Target, a DUF424 domain-containing protein from Candidatus Woesearchaeota: MSFVVTRKDLPEGSILVITDKEVLGKVFVEGKKQLDLSKPFYHGEEKTIEKIKEEIKSTYILHLSGENSVSLGVELGLVDNNRIIWIQNVPHAEVVLEKWS

Starting binder, a 93-residue minibinder: MKYRVQADVVAPAKGKVIPKPINDGNFRIYHANGDKYLISLTIEIELPEDEVNIENIKKEVKKEVKKILKEYLGIDVTDEELKVFVVEVEPIN

The predicted pose of the binder on its target:
Amino acid sequence: MSFVVTRKDLPEGSILVITDKEVLGKVFVEGKKQLDLSKPFYHGEEKTIEKIKEEIKSTYILHLSGENSVSLGVELGLVDNNRIIWIQNVPHAEVVLEKWS
Amino acid sequence: MKYRVQADVVAPAKGKVIPKPINDGNFRIYHANGDKYLISLTIEIELPEDEVNIENIKKEVKKEVKKILKEYLGIDVTDEELKVFVVEVEPIN
Repeated sequence: MSFVVTRKDLPEGSILVITDKEVLGKVFVEGKKQLDLSKPFYHGEEKTIEKIKEEIKSTYILHLSGENSVSLGVELGLVDNNRIIWIQNVPHAEVVLEKWS
Repeated sequence: MKYRVQADVVAPAKGKVIPKPINDGNFRIYHANGDKYLISLTIEIELPEDEVNIENIKKEVKKEVKKILKEYLGIDVTDEELKVFVVEVEPIN
């Protein structure tokens, strides 16, 4: 399994975008629901789970697209299953990461 | 001139809870930890070329997010309550 990762460092905070390679570049539509993974927002480089876990530590907003990426977020305790959107059997989740509380 | 803007916006939830994320074409709303919403959106805005700057882009994004929050969640927010992350700005032919 391959994860394509990009990081956006903004004055307001950092955004980490993680997308399964097999869904990258595709557009999924189901009624009013849309997930457009062809946008430049998702372009990035392949990274290992180990590197991803390291980068999450300084991340404020996390975007996860695809079964493996969303499953990683769930496994790490960052995403609740009931807060996952599904479009054409492709899961997507977005989360604000707060420091430990 | 028209621009396509991709942005993430963090807003206070004002005690309103949604059972599932909202996905409606050009935007998504997630109920985030800490009684906040995360709104991810793509919008088209029209600005004169000499008025395209981060401040004016954020103003247009906030205007749209206020509409979304009022229409879908029934909450009112101020510009100062919205934290805007402008990710992409792309001119449209």

The site lay mostly on the target's strands. It included nonpolar side chains (Leu10, Ile15, Ile61, Ile85, Val96), polar His63 and Glu94, and nearby Phe41, Tyr60 and Arg83. All structures and binding effects described here were inferred by computation, not observed. Each mutant was made from the template, the best binder up to that point, and compared with it.

## Mutant 1

Binder Gly25, a loop residue sharing a backbone hydrogen bond with target Lys32, was changed to Pro. Predicted affinity was essentially unchanged, and the template was kept. Proline, which has no backbone NH, lost the bond and only grazed target Lys32 and Gln34, suggesting that the bond was dispensable.

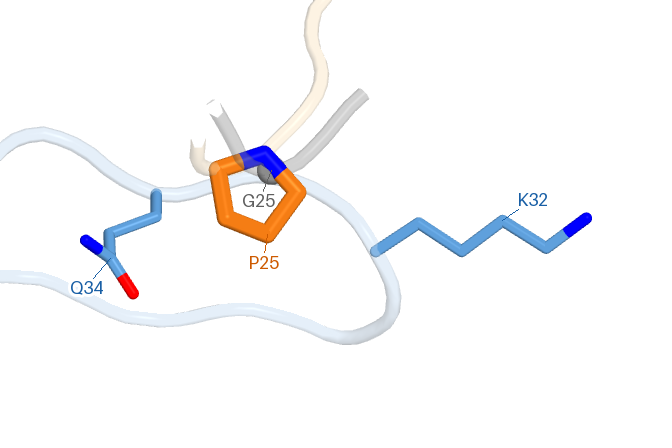
Gly25 to Pro beside target Lys32 and Gln34, with the old residue gray, the new one orange and target residues blue. Dashes in these pictures mark polar contacts in a single prediction; only those that persist from model to model count as bonds in the text.

## Mutant 2

Leu38 to Phe replaced a binder strand residue resting against target Ile61, Glu94, Val95 and Val96. The mutation was expected to hurt and was dropped. Phenylalanine kept all these contacts except Val95, while binder Tyr30 lost its hydrogen bond to the target His92 backbone. The ring may have been too bulky here.

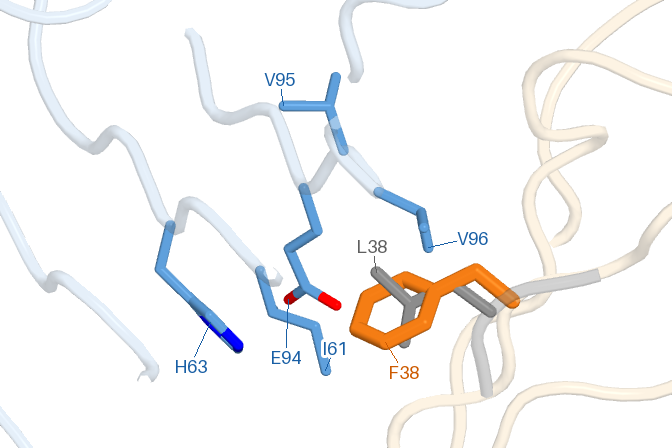
Leu38 to Phe with target Ile61, His63, Glu94, Val95 and Val96.

## Mutant 3

Ala32 to Asp was combined with Val87 to Met. The alanine had touched target Val96, and the valine target Lys8 and Phe41. Predicted affinity held steady, so neither mutation was retained. Binder Asp32 made only glancing contacts, whereas Met87 lay against target Ile15 and Phe41; opposing effects may have cancelled.

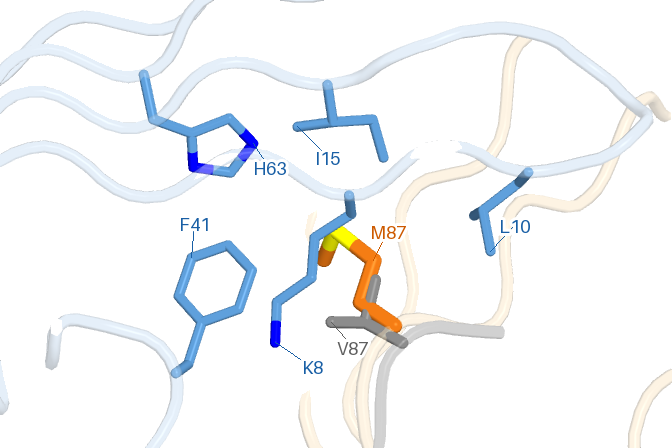
Val87 to Met near target Lys8, Ile15 and Phe41.

## Mutant 4

Binder Leu38, seated on target Ile61 and Glu94 through Val96, was changed to Arg. Predicted affinity was far lower, and the template stayed. No reliable binding pose emerged. A long, charged side chain was probably hard to accommodate on this largely nonpolar patch, despite the nearby glutamate.

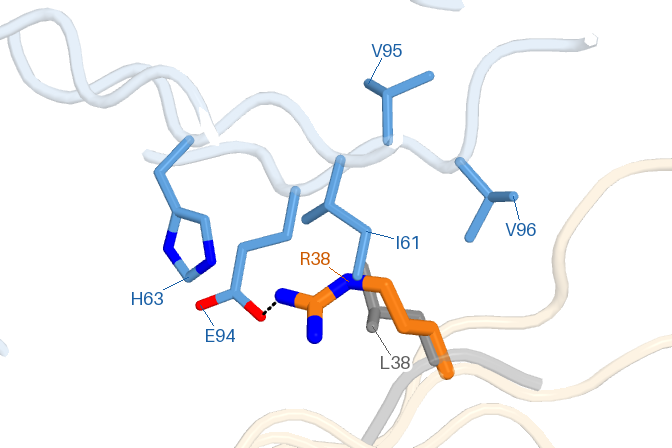
Leu38 to Arg with target Ile61, Glu94, Val95 and Val96.

## Mutant 5

Asn23 to Lys was paired with Arg28 to Gln. The asparagine had contacted target Lys33, Gln34 and Ile85; the arginine had touched target Ile85, hydrogen-bonded to Gln34 and His92, and formed a salt bridge with Glu94. The pair lowered predicted affinity and was discarded. Binder Lys23 added contact with target Ile87, but Gln28 held only a hydrogen bond to target Glu94. Losing arginine's network may have contributed, although neither mutation was tested alone.

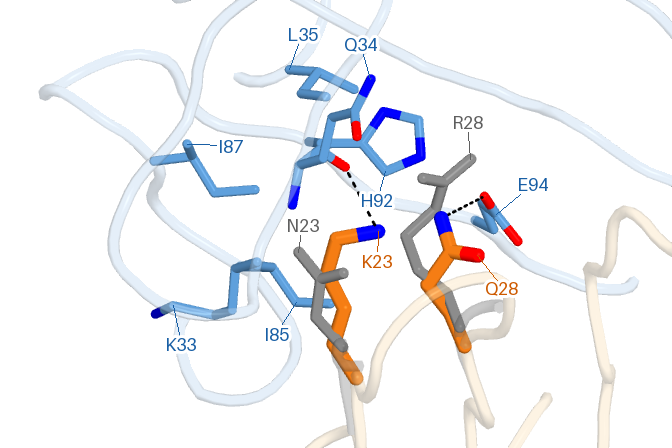
Asn23 to Lys and Arg28 to Gln among target Lys33, Gln34, Ile85, Ile87, His92 and Glu94.

## Mutant 6

Asp8 to His altered a binder strand residue that touched target Ile15, hydrogen-bonded to His63 and sat near the like-charged Glu94. Predicted affinity was lower, so aspartate remained. Histidine kept the hydrogen bond and met target Phe41 and Ile61, but binder Asn23 and Tyr30 lost contact with target Ile85. The larger ring may have shifted the binder, outweighing any relief of repulsion.

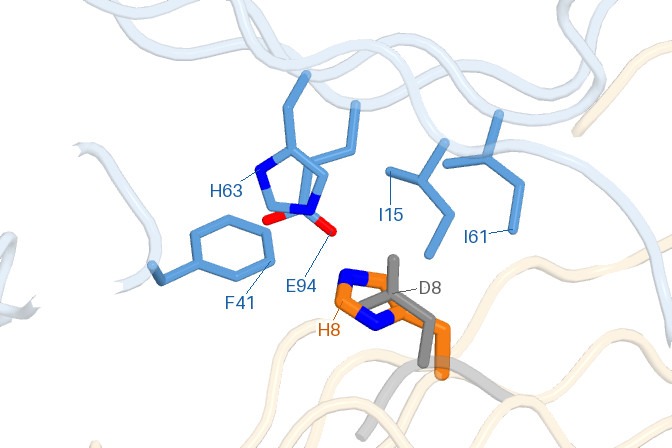
Asp8 to His with target Ile15, Phe41, Ile61, His63 and Glu94.

## Mutant 7

Leu38 to Val shortened the binder side chain facing target Ile61 and Glu94 through Val96. It was expected neither to help nor to hurt and was not adopted. Valine, like phenylalanine, lost only target Val95 from those contacts, which suggested that phenylalanine's penalty came from its bulk.

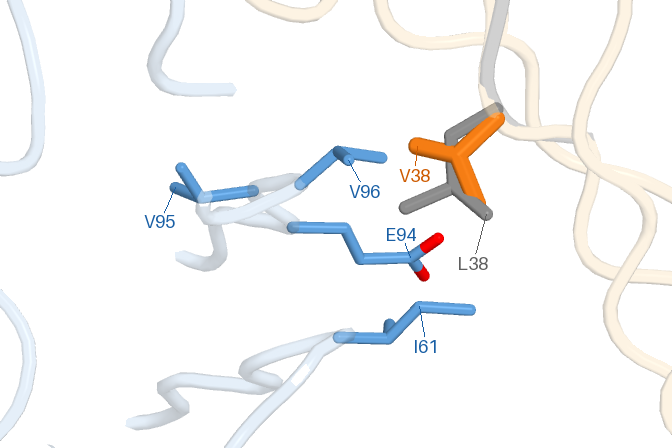
Leu38 to Val with target Ile61, Glu94, Val95 and Val96.

## Mutant 8

Lys58 to Asn and Lys83 to Arg changed two binder residues that engaged target Glu12, through a salt bridge and a hydrogen bond to its backbone, respectively. Predicted affinity was similar, and the template stood. Binder Asn58 had no stable contact, while Arg83 kept the hydrogen bond and added another to target Tyr60. The salt bridge was probably either minor or compensated.

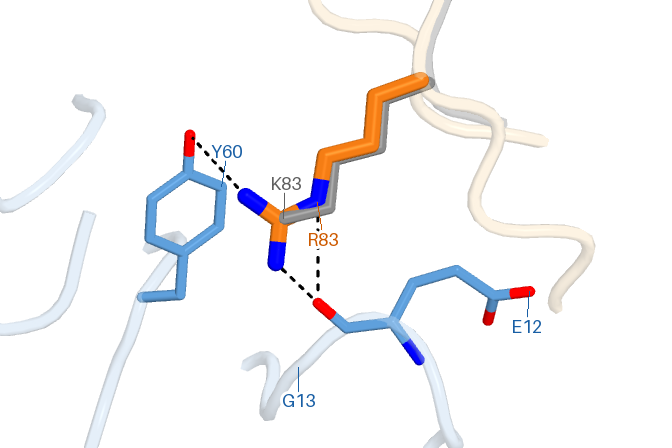
Lys83 to Arg beside target Glu12, Gly13 and Tyr60.

## Mutant 9

Asp8 to Ser accompanied Pro21 to Met. The aspartate had contacted target Ile15 and His63, and the loop proline target Arg83 and Ile85. Together the mutations were expected to hurt, and both were dropped. Serine lost the hydrogen bond to target His63, and methionine retained only target Ile85. Either loss, or a looser loop, could have been responsible.

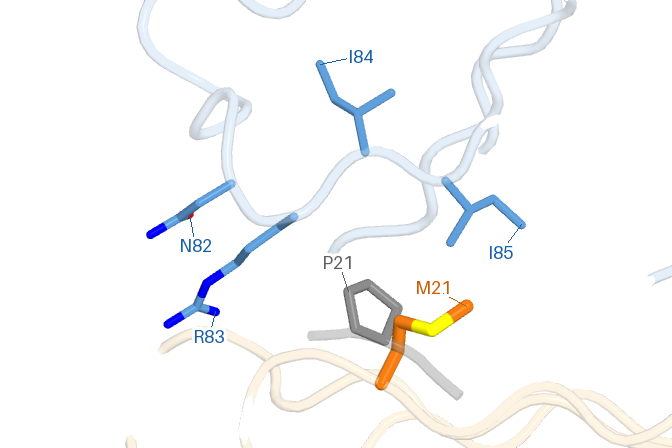
Pro21 to Met near target Arg83, Ile84 and Ile85.

## Mutant 10

Binder Phe85, a strand residue surrounded by target Leu10, Glu12, Gly13, Ile15, Tyr60 and Ile61, was changed to Leu. Predicted affinity was higher, and this mutant became the template. Leucine kept the same neighbors, while binder Asp8 reached target Ile61, and binder Val10 and Lys83 reached target Tyr60. The smaller side chain probably let the surrounding strands settle closer.

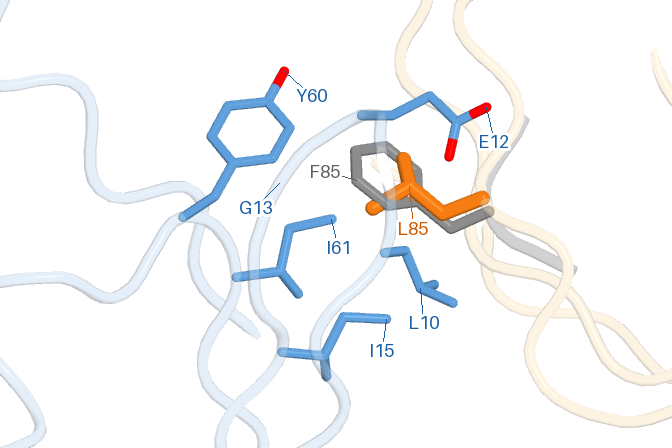
Phe85 to Leu among target Leu10, Ile15, Tyr60 and Ile61.

## Mutant 11

Glu88 to Val replaced a binder strand residue lying against target Pro40. It was expected to hurt greatly and was rejected. The complex could not be modelled with confidence, leaving no contacts to explain the result.

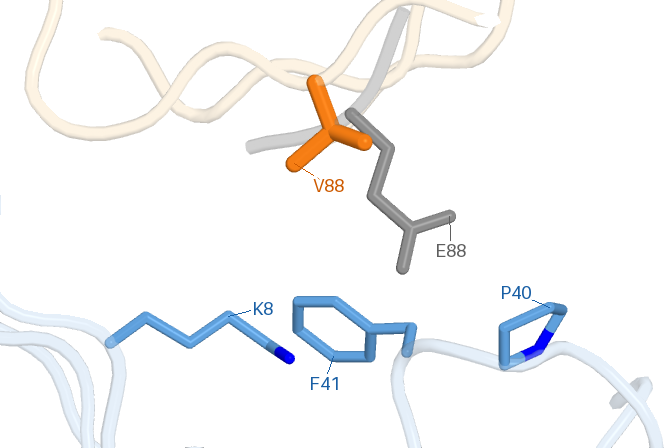
Glu88 to Val, overlaid on the template's pose, with target Lys8, Pro40 and Phe41.

## Mutant 12

Binder Val86, which only brushed target Leu10, was changed to Ser. Predicted affinity was much lower, so valine stayed. Serine made only faint contacts, and binder Asp8 and Val10 lost packing against the target. Direct contacts did not explain so large an effect; the strand-favoring valine may have supported the binder's own sheet.

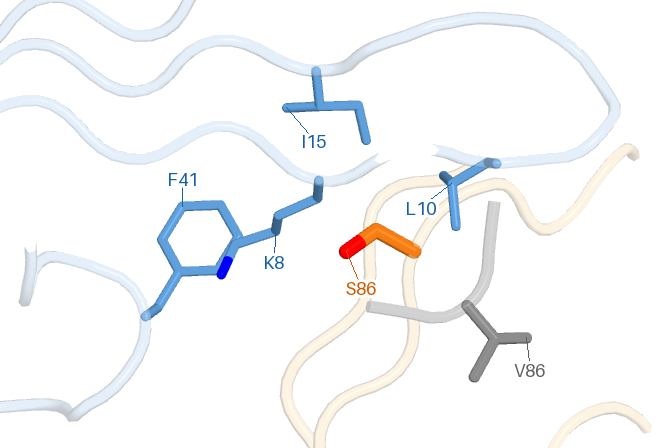
Val86 to Ser near target Lys8, Leu10, Ile15 and Phe41.

## Mutant 13

Leu85 to Val shortened the binder residue in the target pocket lined by Leu10, Ile15, Tyr60 and Ile61. Lower predicted affinity left leucine in place. Valine reached only target Leu10 and Glu12 and was apparently too short to fill the pocket.

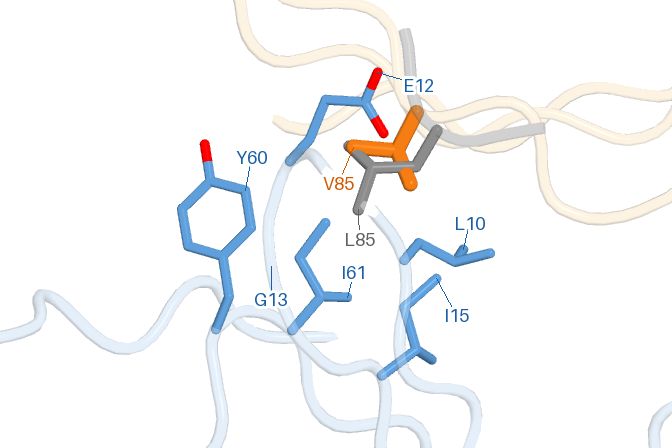
Leu85 to Val among target Leu10, Glu12, Ile15, Tyr60 and Ile61.

## Mutant 14

Tyr30 to Phe removed the hydroxyl from a binder strand residue that hydrogen-bonded to the target His92 backbone and touched Ala93 and Glu94. The mutation was expected to help and entered the template. The ring lost the bond, kept its packing and added target Ile85, while binder Asp24 gained a salt bridge with target Lys32. The hydroxyl's bond may not have repaid the cost of shedding water.

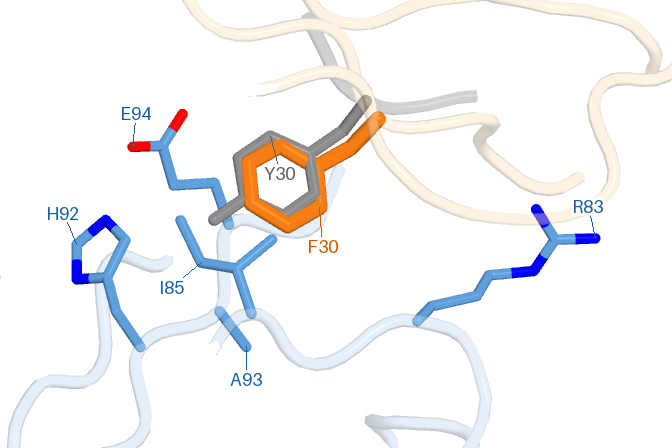
Tyr30 to Phe with target Ile85, His92, Ala93 and Glu94.

## Mutant 15

Ala32 to Gln was made with Val87 to Ile. The alanine had rested on target Val96, and the valine on target Lys8 and Phe41. The pair gave higher predicted affinity, and both were carried forward. Glutamine hydrogen-bonded to the backbone of target Glu94 and Val96 and touched Val95 and Val96; isoleucine met target Ile15 and Phe41. An amide suits exposed strand backbone and isoleucine suits nonpolar neighbors, so either could have contributed.

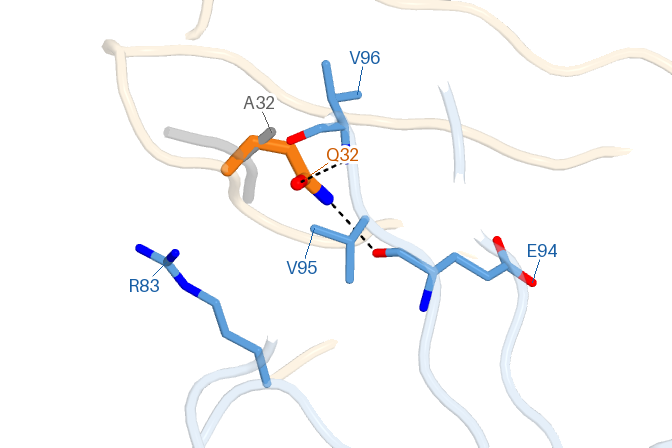
Ala32 to Gln beside target Arg83, Glu94, Val95 and Val96.

## Mutant 16

Arg28 to Ser was combined with Asn33 to Asp. The arginine had engaged target Gln34, His92 and Glu94, and the asparagine had hydrogen-bonded to target Arg83. Predicted affinity hardly moved, and the template was kept. Serine hydrogen-bonded to target Glu94, while aspartate formed a salt bridge with target Arg83, near the like-charged Asp80. The new bridge may have offset arginine's lost contacts.

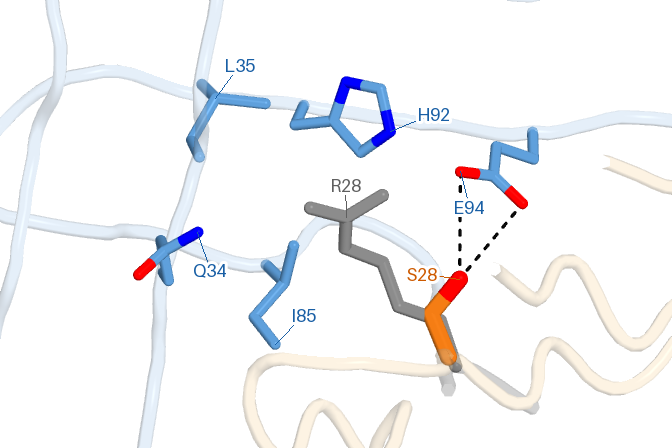
Arg28 to Ser with target Gln34, His92 and Glu94.

## Resulting design

The best design overall was mutant 15: MKYRVQADVVAPAKGKVIPKPINDGNFRIFHQNGDKYLISLTIEIELPEDEVNIENIKKEVKKEVKKILKEYLGIDVTDEELKVLVIEVEPIN

It carried Tyr30 to Phe, Ala32 to Gln, Phe85 to Leu and Val87 to Ile. Its predicted affinity was far higher than that of the starting binder, and its interface was modelled with confidence.

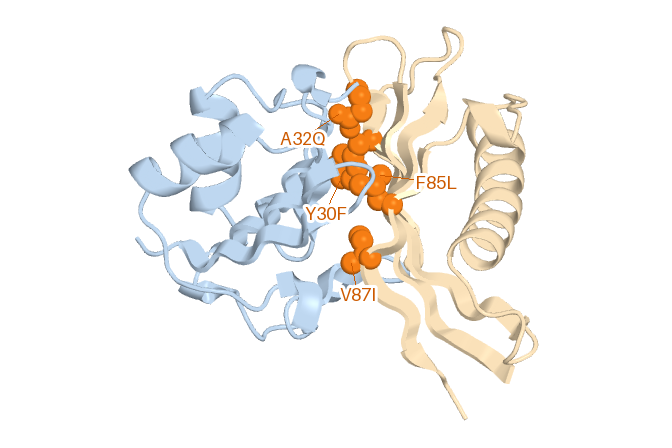
The final complex, with the target pale blue, the binder pale orange and side chains that differ from the start as orange spheres.

The predictions favored nonpolar binder side chains of closely matched size: leucine at 85 against target Leu10, Ile15, Tyr60 and Ile61; leucine or valine at 38 against target Ile61 and Val96; and phenylalanine at 30 against target Ile85 and Ala93. They also favored, as a pair, glutamine at 32 along the target backbone and isoleucine at 87 beside target Phe41. Binder Asp8 and Arg28 supplied polar links to target His63 and Glu94, although serine at 28 was tolerated alongside aspartate at 33.

The predictions disfavored phenylalanine or arginine at binder position 38, histidine at 8 and valine at 85. They also strongly disfavored Val86 to Ser and Glu88 to Val, even though both original residues made little contact with the target.